Designing a nanobody against phytanoyl-CoA dioxygenase PhyH

A surface of prolines and tryptophans interspersed with charged residues poses a chemical problem: a binder must cover the nonpolar rings without stranding polar groups away from water. This site on phytanoyl-CoA dioxygenase PhyH, from Actinomycetes, offered such a surface, built mostly from loops. The structures and binding effects described here are plausible, but all were computed rather than measured.

Target sequence: MDIEGFVRDGHVVIRRAFDADVAAACRAVIWTALRSHGIDRADRGTWRIPKVEVECPPGGPFAAAAGGAALLDAVDALIGAGRWRAPIPAHGGMPVKFPSEDWPGGTGWHIEGNWWGGEDYWTDVRSTGRGLTAFFLFSDIGPDDAPTRLVSGSHLFVPPLLAAAGPAGMSGTAVAERLRPSVLHRPVTHATGRAGDVYLLHPFMVHTATWPHSGTTPRMMSQPGIAVPDGFDLDGTDPSPVARAIVQGLTLAPER

Starting nanobody: QVQLVESGGGLVQAGGSLRLSCAASGRTDSLDNIGWFRQAQGKEREFVATIIFFSRRGYYTNSVKGRFTISRDDATNTVYLQMNSLKPEDTAIYYCAAQSLLNTGPFYEEEAYDYWGQGTQVTVSS

Predicted starting complex, target first:
């Protein structure tokens, strides 16, 4: 795993983090959950909603997806062993996207918030509550399957905004509103892959949805946070790659 | 900053074909898609077609599906609109437009497009 690439780009992918048969078992649970929304796998006429947020039970194949040695070793390397709260909730944060040209709406470029602030989810410069965001790919996601877009290196521009907001932090959508256009001239990575891949994102990774889904099968992925309840120390003593990237964003001139 | 230059418009008989070109220069690596809008006299400008750079997939308004094909030549940063089986109703000024990565709106809306060409006239006689 490329640790210095993670510090630079704000993301890394773990290919085959879980087996294809585990991914297939996860998809079967997702299809079962979709029935409560009137959606039947065998009847494409029921695939009328472009995006459906699905609630799946914890455990089972999702626990297997989250329990692979390669993934756990990567999370330990990025956050620090013993610093994050197991298990990773691979069942949570599951927007399913169906083939559709209908516009489902969207929030634009944003970062994830970590706690409810009364009107939106908020974060702070320590990333209190979140050490990483994980994208679990339960289906194959190609260029036509509405892959999420990541702005490589954008996590380095976020810390000065959050530091200026002070200890109370700032709304995740307000961060995106204040990001300068030059951040979005950086390379964009599309989170494509095969079922069984996991993307690990810096908590300050700027990302957005892609539209439309012009593929043939639903895009099935989850995007849970990996919990670090107390956030990171930013005094330069924390060796974790996540903290190093935050400190780098605070000490570098982000524009030349 | 992106500049777009259209060419290839003209007069053609109904049933004929034209190929429009849109040459893009400048910061083209900041773009999500390049497409075409058209405006007939006395009407509002309407979406015609676009090509998404990452997926290389073209999208079309219903009235041109099957007759128009959009394509991109990456080497020259040029987007083409091949217009076949032209009808008098296709008569309009055709505008090339580029949507930046900064603007995440739907590609069939004018407001999603940050850069526009000058337009080229297409006239289809009966």
């Amino acid at each position: 795993m490329d640790i210095e690439g993670f510090v630079r780009d704000g993301h890394v992918v773990i290919r085959r983090a879980f087996d294809a048969d585990v991914a297939a078992a996860c998809r079967a649970v997702i299809w079962t959950a979709l029935r409560s929304h009137g959606i039947d796998r065998a009847d494409r006429g029921t695939w009328r909603i472009p995006k459906v947020e699905v609630e799946c039970p914890p455990g089972g194949p999702f626990a297997a997806a989250a329990g692979g040695a390669a993934l756990l070793d990567a999370v330990d390397a990025l956050i620090g062993a013993g610093r994050w709260r197991a298990p990773i909730p691979a069942h949570g944060g599951m927007p399913v996207k169906f083939p559709s040209e209908d516009w489902p709406g969207g929030t634009g470029w944003h970062i994830e918030g970590n706690w409810w602030g009364g009107e939106d989810y908020w974060t702070d410069v320590r990333s209190t509550g979140r050490g990483l965001t994980a994208f679990f790919l339960f289906s194959d996601i190609g260029p036509d399957d509405a892959p999420t877009r990541l702005v490589s290196g954008s996590h380095l521009f976020v810390p000065p905004l959050l530091a200026a907001a002070g200890p109370a932090g700032m709304s995740g959508t307000a961060v995106a509103e204040r990001l300068r256009p030059s951040v979005l001239h950086r390379p964009v990575t599309h989170a494509t892959g095969r079922a069984g891949d996991v993307y690990l994102l810096h908590p300050f990774m700027v990302h957005t949805a892609t539209w439309p889904h012009s593929g043939t099968t639903p895009r099935m992925m989850s995007q849970p946070g990996i919990a670090v309840p107390d956030g990171f120390d930013l005094d330069g003593t924390d060796p974790s790659p996540v903290a190093r990237a935050i400190v780098q964003g605070l000490t570098l001139a982000p524009e030349r | 900053q992106v500049q777009l230059v259209e060419s290839g418009g003209g007069l053609v008989q109904a049933g004929g074909s034209l190929r429009l070109s849109c040459a893009a220069s400048g910061r083209t690596d900041s773009l999500d898609n390049i497409g075409w809008f058209r405006q007939a006299q006395g009407k509002e400008r309407e979406f015609v077609a676009t090509i998404i750079f990452f997926s290389r997939r073209g999208y079309y308004t219903n009235s041109v599906k099957g007759r128009f094909t959009i394509s991109r030549d990456d080497a020259t940063n040029t987007v083409y609109l091949q217009m076949n089986s032209l009808k008098p109703e296709d008569t309009a000024i055709y505008y090339c437009a580029a949507q930046s990565l900064l603007n995440t709106g739907p590609f069939y809306e004018e407001e999603a497009y940050d850069y526009w060409g000058q337009g080229t006239q297409v006239t289809v006689s009966s």

Numbering runs sequentially along each chain, not by an antibody scheme. In the starting model, the binder's first recognition loop, CDR1, placed Arg27 against target His185 and paired Asp32 with target Arg149. CDR2 stretched from target Pro143 to Pro212, while CDR3 met target Leu184, Trp103, Trp109 and Trp211. Each variant was made from, and compared with, the best design so far, called the incumbent.

Asp32Glu + Tyr59Arg ranked far lower than the starting design. Binder Asp32 had formed a salt bridge with target Arg149, while Tyr59 in CDR2 had rested on target Pro212 and hydrogen-bonded to Ser214. The variant could not be placed reliably. Lengthening the acid or putting a charge beside the proline could each have been responsible.

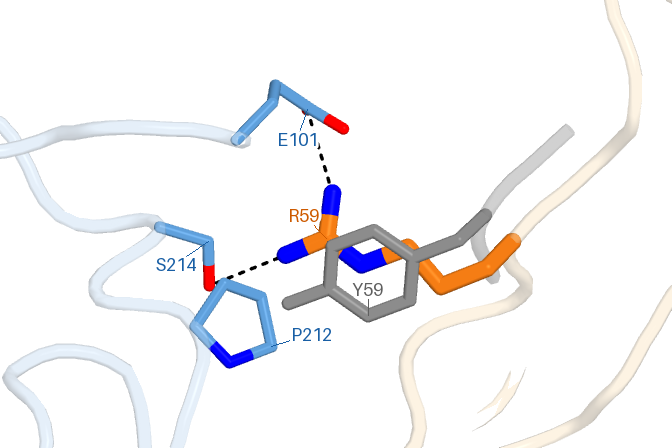
Tyr59Arg near target Glu101, Pro212 and Ser214, with the old side chain gray, the new one orange and target residues blue. Dashes in these pictures mark polar contacts in a single prediction; only those that persist from model to model count as bonds in the text.

Phe54Ile + Leu102Lys brought a large predicted loss. In CDR2, Phe54 had covered target Pro143, Pro147, His190 and Thr192; in CDR3, Leu102 had touched target Leu184. No dependable arrangement emerged for the variant. Removing a broad ring and charging a nonpolar contact might both have spoiled packing.

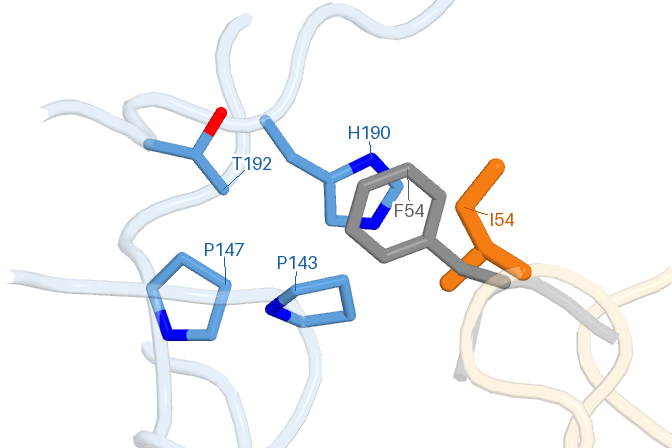
Phe54Ile, laid onto the earlier design's pose, with target Pro143, Pro147, His190 and Thr192.

Tyr59Leu scored above the starting design and became the incumbent. Leucine kept the contact with target Pro212 but gave up the hydrogen bond to Ser214. Elsewhere, binder Asp32 and Leu101 settled against target Arg149, while binder Arg57 and Leu101 lost hydrogen bonds to target Ser214 and Trp109, respectively. A compact hydrocarbon apparently suited the proline well enough to make those bonds dispensable.

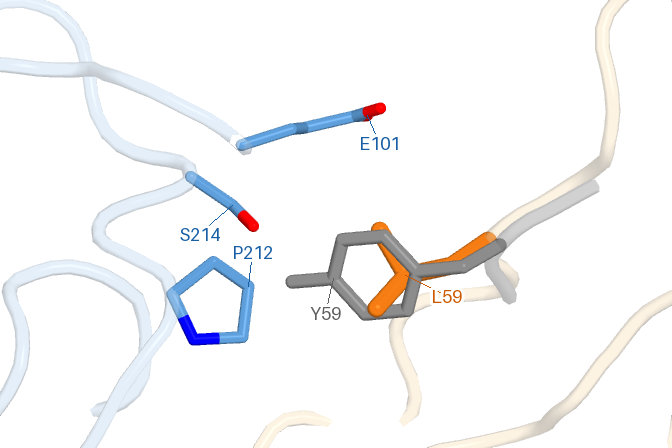
Tyr59Leu beside target Glu101, Pro212 and Ser214.

Arg27Thr + Phe54His was expected to be a much weaker binder than the new incumbent. Binder Arg27 had lain against target His185 and hydrogen-bonded to its backbone, and Phe54 had covered the target's Pro143 patch. The new complex was uncertain. Threonine has less reach than arginine, and histidine is more polar than phenylalanine, but their effects could not be separated.

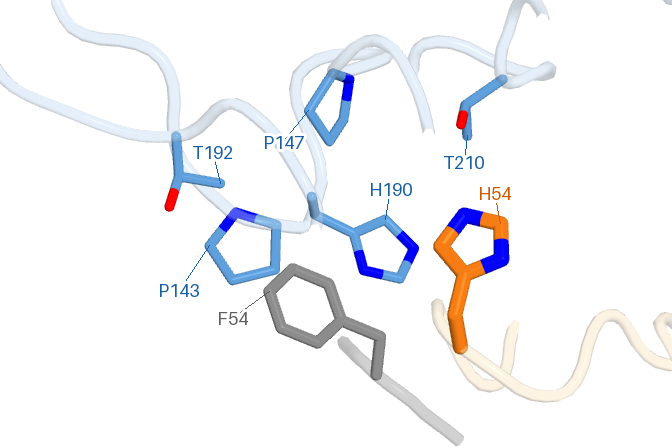
Phe54His among target Pro143, Pro147, His190 and Thr192.

Leu102Pro ranked about level with the incumbent and was not kept. In the incumbent, Leu102 touched target Trp109, Val183 and Leu184, and its backbone hydrogen-bonded to Trp109. Proline lacked that bond and lay against target Trp109 and Thr208. Neighboring contacts shifted too: binder Asn103 gained a hydrogen bond to target Arg149, while binder Leu101 left target Val188. The gains and losses may have roughly cancelled.

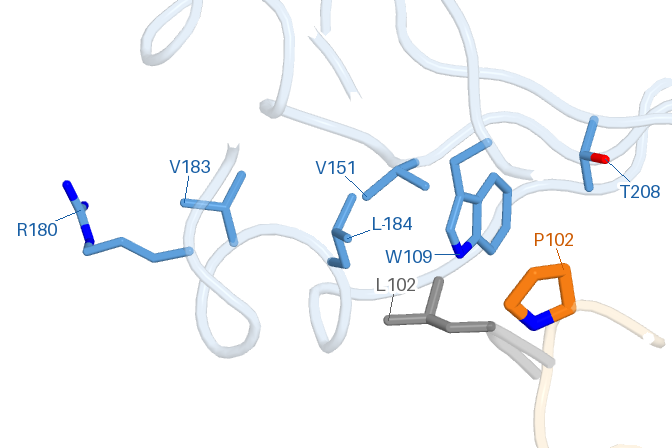
Leu102Pro with target Trp109, Val183, Leu184 and Thr208.

Asp32Trp + Ser55Tyr scored far below the incumbent. Binder Asp32 had paired with target Arg149, and Ser55 in CDR2 had sat against target Pro143 and Asp144. The variant's placement was unresolved. Tryptophan cannot form the salt bridge, and both mutations put large rings where small side chains had fitted, so lost attraction and crowding were both plausible.

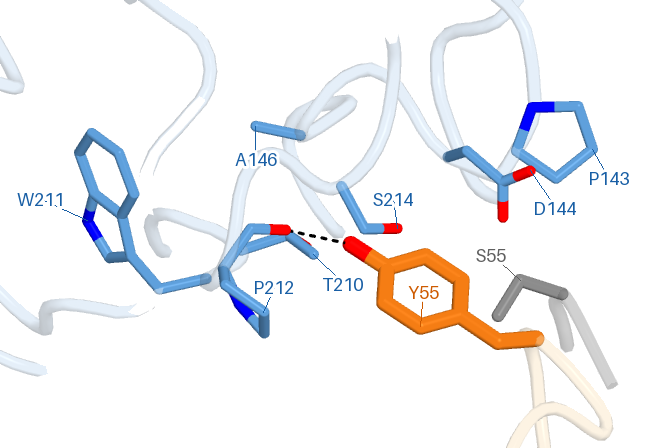
Ser55Tyr near target Pro143, Asp144, Trp211 and Pro212.

With Leu102Glu alone, the predicted loss was large. The leucine had occupied a hydrophobic patch formed by target Trp109, Val183 and Leu184, and no convincing complex was found with glutamate. Burying a carboxylate costs favorable interactions with water, which may explain why this position accepted nonpolar proline but not an acid.

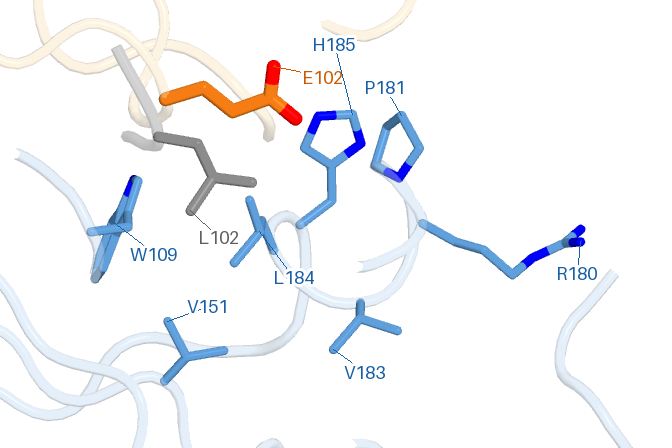
Leu102Glu among target Trp109, Pro181, Val183 and Leu184.

Leu59Tyr + Tyr108Leu ranked much lower than the incumbent. Binder Leu59 had touched target Pro212, and Tyr108 in CDR3 had leaned on target Trp211; their replacements could not be located with confidence. The first mutation reversed an earlier gain, but the size of the drop suggested that removing the aromatic partner of Trp211 also hurt.

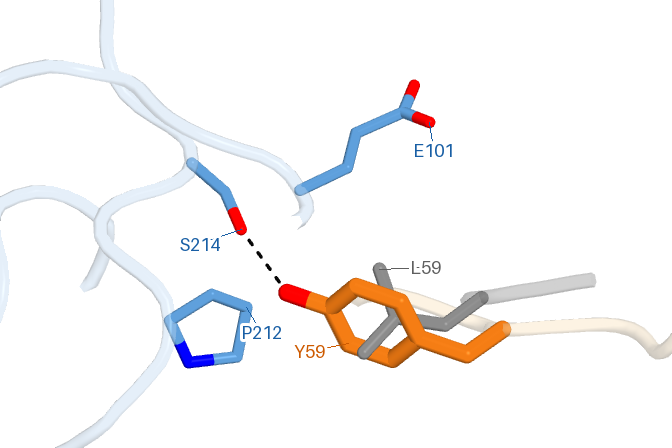
Leu59Tyr with target Glu101, Pro212 and Ser214.

For Arg27His + Leu59Ser, the prediction was a much weaker binder. Neither new side chain held a steady contact, whereas the old ones had reached target His185 and Pro212. Binder Asp32 and Leu101 also stopped packing against target Arg149. The shorter side chains may have loosened the wider interface, though neither was tested alone.

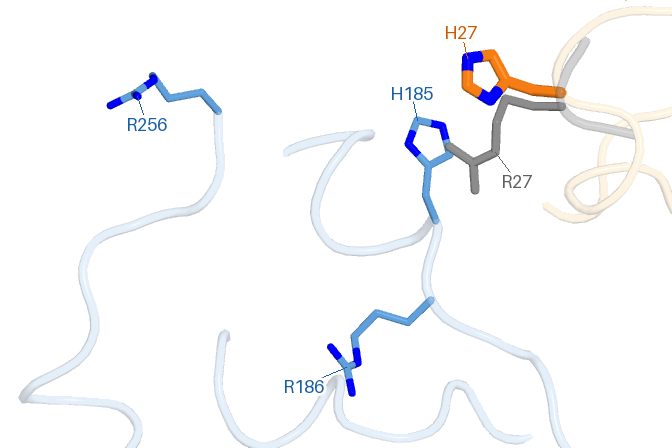
Arg27His near target His185, Arg186 and Arg256.

Asp32Pro + Leu59Gln scored far below the incumbent. The binder lost the acid that had paired with target Arg149, and a polar amide replaced the hydrocarbon against target Pro212. Proline could also have distorted CDR1. Without a trustworthy model of the complex, these remained competing explanations.

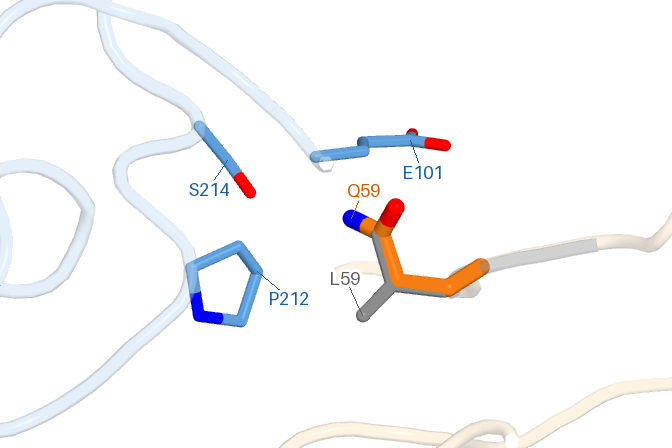
Leu59Gln, superimposed on the earlier design's pose, with target Glu101, Pro212 and Ser214.

Leu101Gln gave a predicted gain and was carried forward alongside Leu59. This CDR3 leucine had rested against target Arg149 and Val188. Glutamine instead lay on target His185 and hydrogen-bonded to the backbone of Leu184, His185 and Arg186, while its own backbone bonded to target Trp109. Binder Ser30 and Leu102 also reached His185, as binder Arg27 let go of it. The amide probably helped by satisfying target backbone groups that a leucine side chain could not.

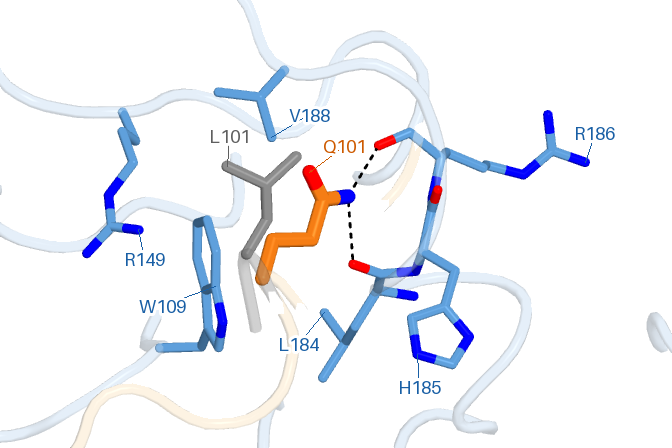
Leu101Gln with target Trp109, Arg149, Leu184, His185, Arg186 and Val188.

Phe54Trp + Tyr108Phe ranked far lower than this incumbent. The original rings had met the target's Pro143 patch and Trp211, and the variant had no well-defined placement. Both positions stayed aromatic, so aromatic character alone was evidently insufficient. Extra bulk at binder position 54 or the missing hydroxyl at 108 might have mattered.

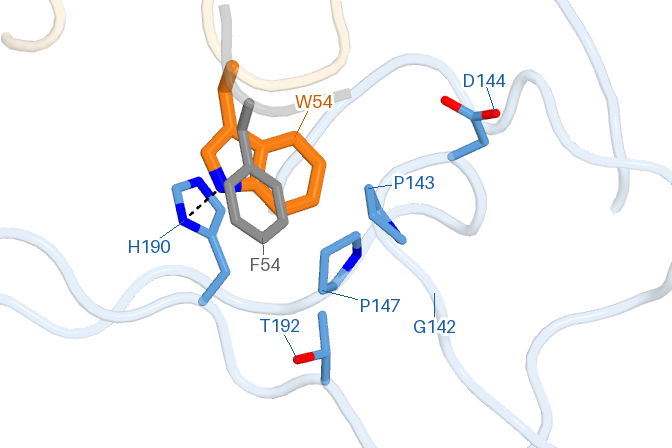
Phe54Trp beside target Pro143, Pro147, His190 and Thr192.

Ser55Asp was expected to bind far more weakly. The serine had sat against target Pro143 and Asp144, so the mutation would have brought one carboxylate close to another. Repulsion was a reasonable inference, although the variant's model was too uncertain to show it.

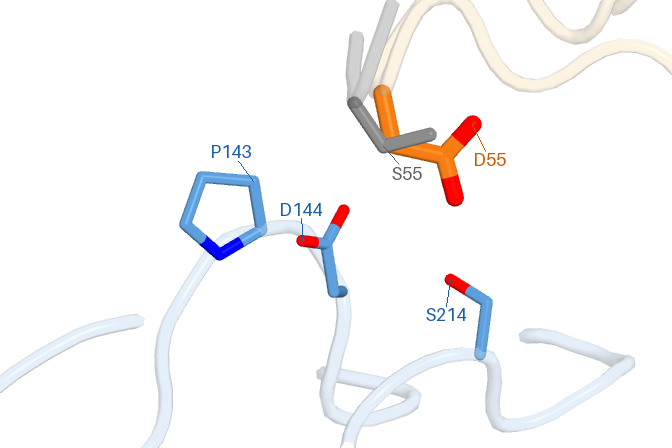
Ser55Asp next to target Pro143, Asp144 and Ser214.

Ser55Tyr, now on its own, produced a large predicted loss. No reliable contacts replaced those of serine with target Pro143 and Asp144. Since neutral tyrosine fared badly as well as aspartate, limited room may have mattered at this position. The mutation could also have been enough to explain the earlier loss alongside Asp32Trp.

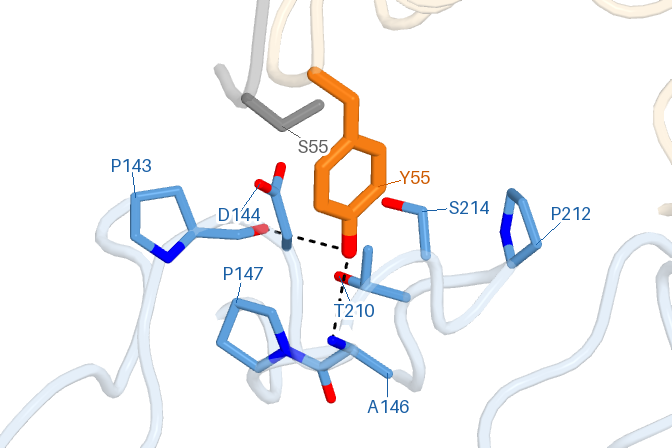
Ser55Tyr among target Pro143, Asp144, Ala146 and Pro147.

Gly105Ser scored far below the incumbent. Neither residue at this CDR3 position touched the target steadily, so direct contacts did not explain the result. Nearby, binder Gln101 lost its hydrogen bond to target Leu184 and its packing against His185, and touched Val188 instead. Glycine permits backbone angles that are costly for other residues, and the loop may have depended on that freedom.

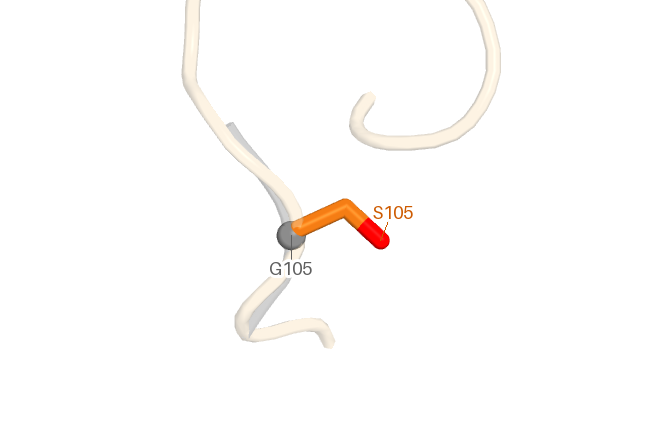
Gly105Ser, with no target residue close enough to be drawn.

Ser30Thr + Leu102Ile ranked higher, and both mutations were kept. In CDR1, Thr30 retained serine's contact with target His185. Ile102 preserved leucine's contacts with target Leu184 and His185, added Pro181, and made a backbone hydrogen bond to Trp109. Binder Ser100 also gained a hydrogen bond to target His185, and binder Thr104 reached target Gly108. Both new side chains branch close to the backbone and may have steadied their loops, but neither could be credited separately.

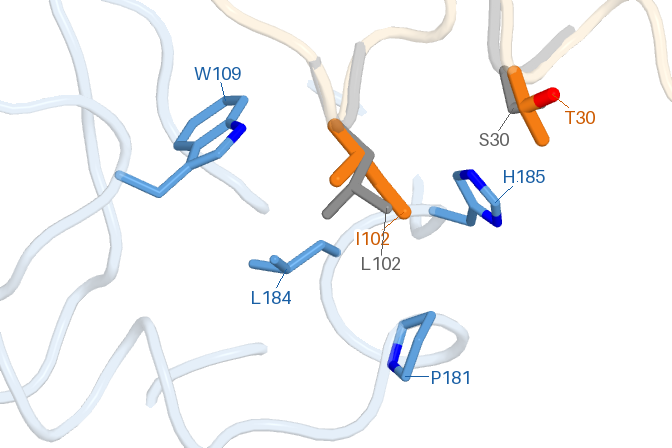
Leu102Ile and Ser30Thr with target Trp109, Pro181, Leu184 and His185.

The best design overall therefore carried Ser30Thr + Tyr59Leu + Leu101Gln + Leu102Ile. It ranked far higher than the start, and its interface was predicted with confidence.

Final nanobody: QVQLVESGGGLVQAGGSLRLSCAASGRTDTLDNIGWFRQAQGKEREFVATIIFFSRRGLYTNSVKGRFTISRDDATNTVYLQMNSLKPEDTAIYYCAAQSQINTGPFYEEEAYDYWGQGTQVTVSS

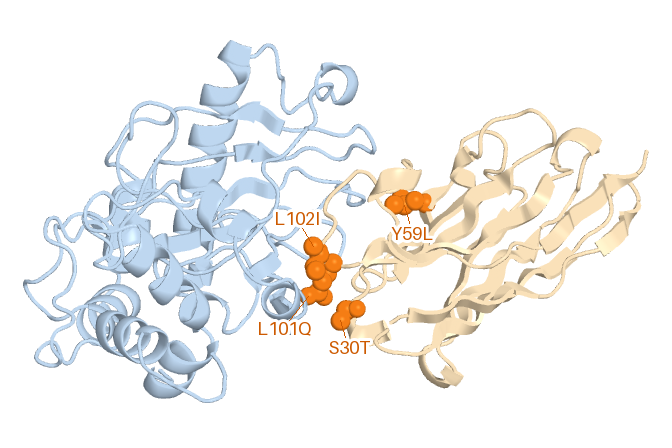
The whole final complex, with the target pale blue, the binder pale orange and side chains that differ from the start as orange spheres.

For this target, the predictions favored a CDR3 that combined polar and nonpolar recognition. Binder Gln101 supplied an amide for the target backbone around His185, while a nonpolar residue at 102 covered target Leu184, with isoleucine doing best in company with Thr30. Binder Pro106, Phe107 and Tyr108 gathered around target Trp211, although their individual contributions were not isolated.

In CDR2, the favored pattern was leucine at 59 against target Pro212, a small serine at 55, and phenylalanine at 54 over target Pro143, His190 and Thr192. Binder Asp32, Arg57 and framework Lys65 provided complementary charges for target Arg149, Asp144 and Glu101, respectively.

The clearest predicted liabilities were an acid at binder position 55 or 102, a bulky ring at 55, and serine in place of Gly105, despite that glycine's lack of steady target contact. Replacing Asp32, Phe54 or Tyr108, or putting arginine, serine or glutamine at 59, also looked unfavorable, but that evidence came only from paired mutations.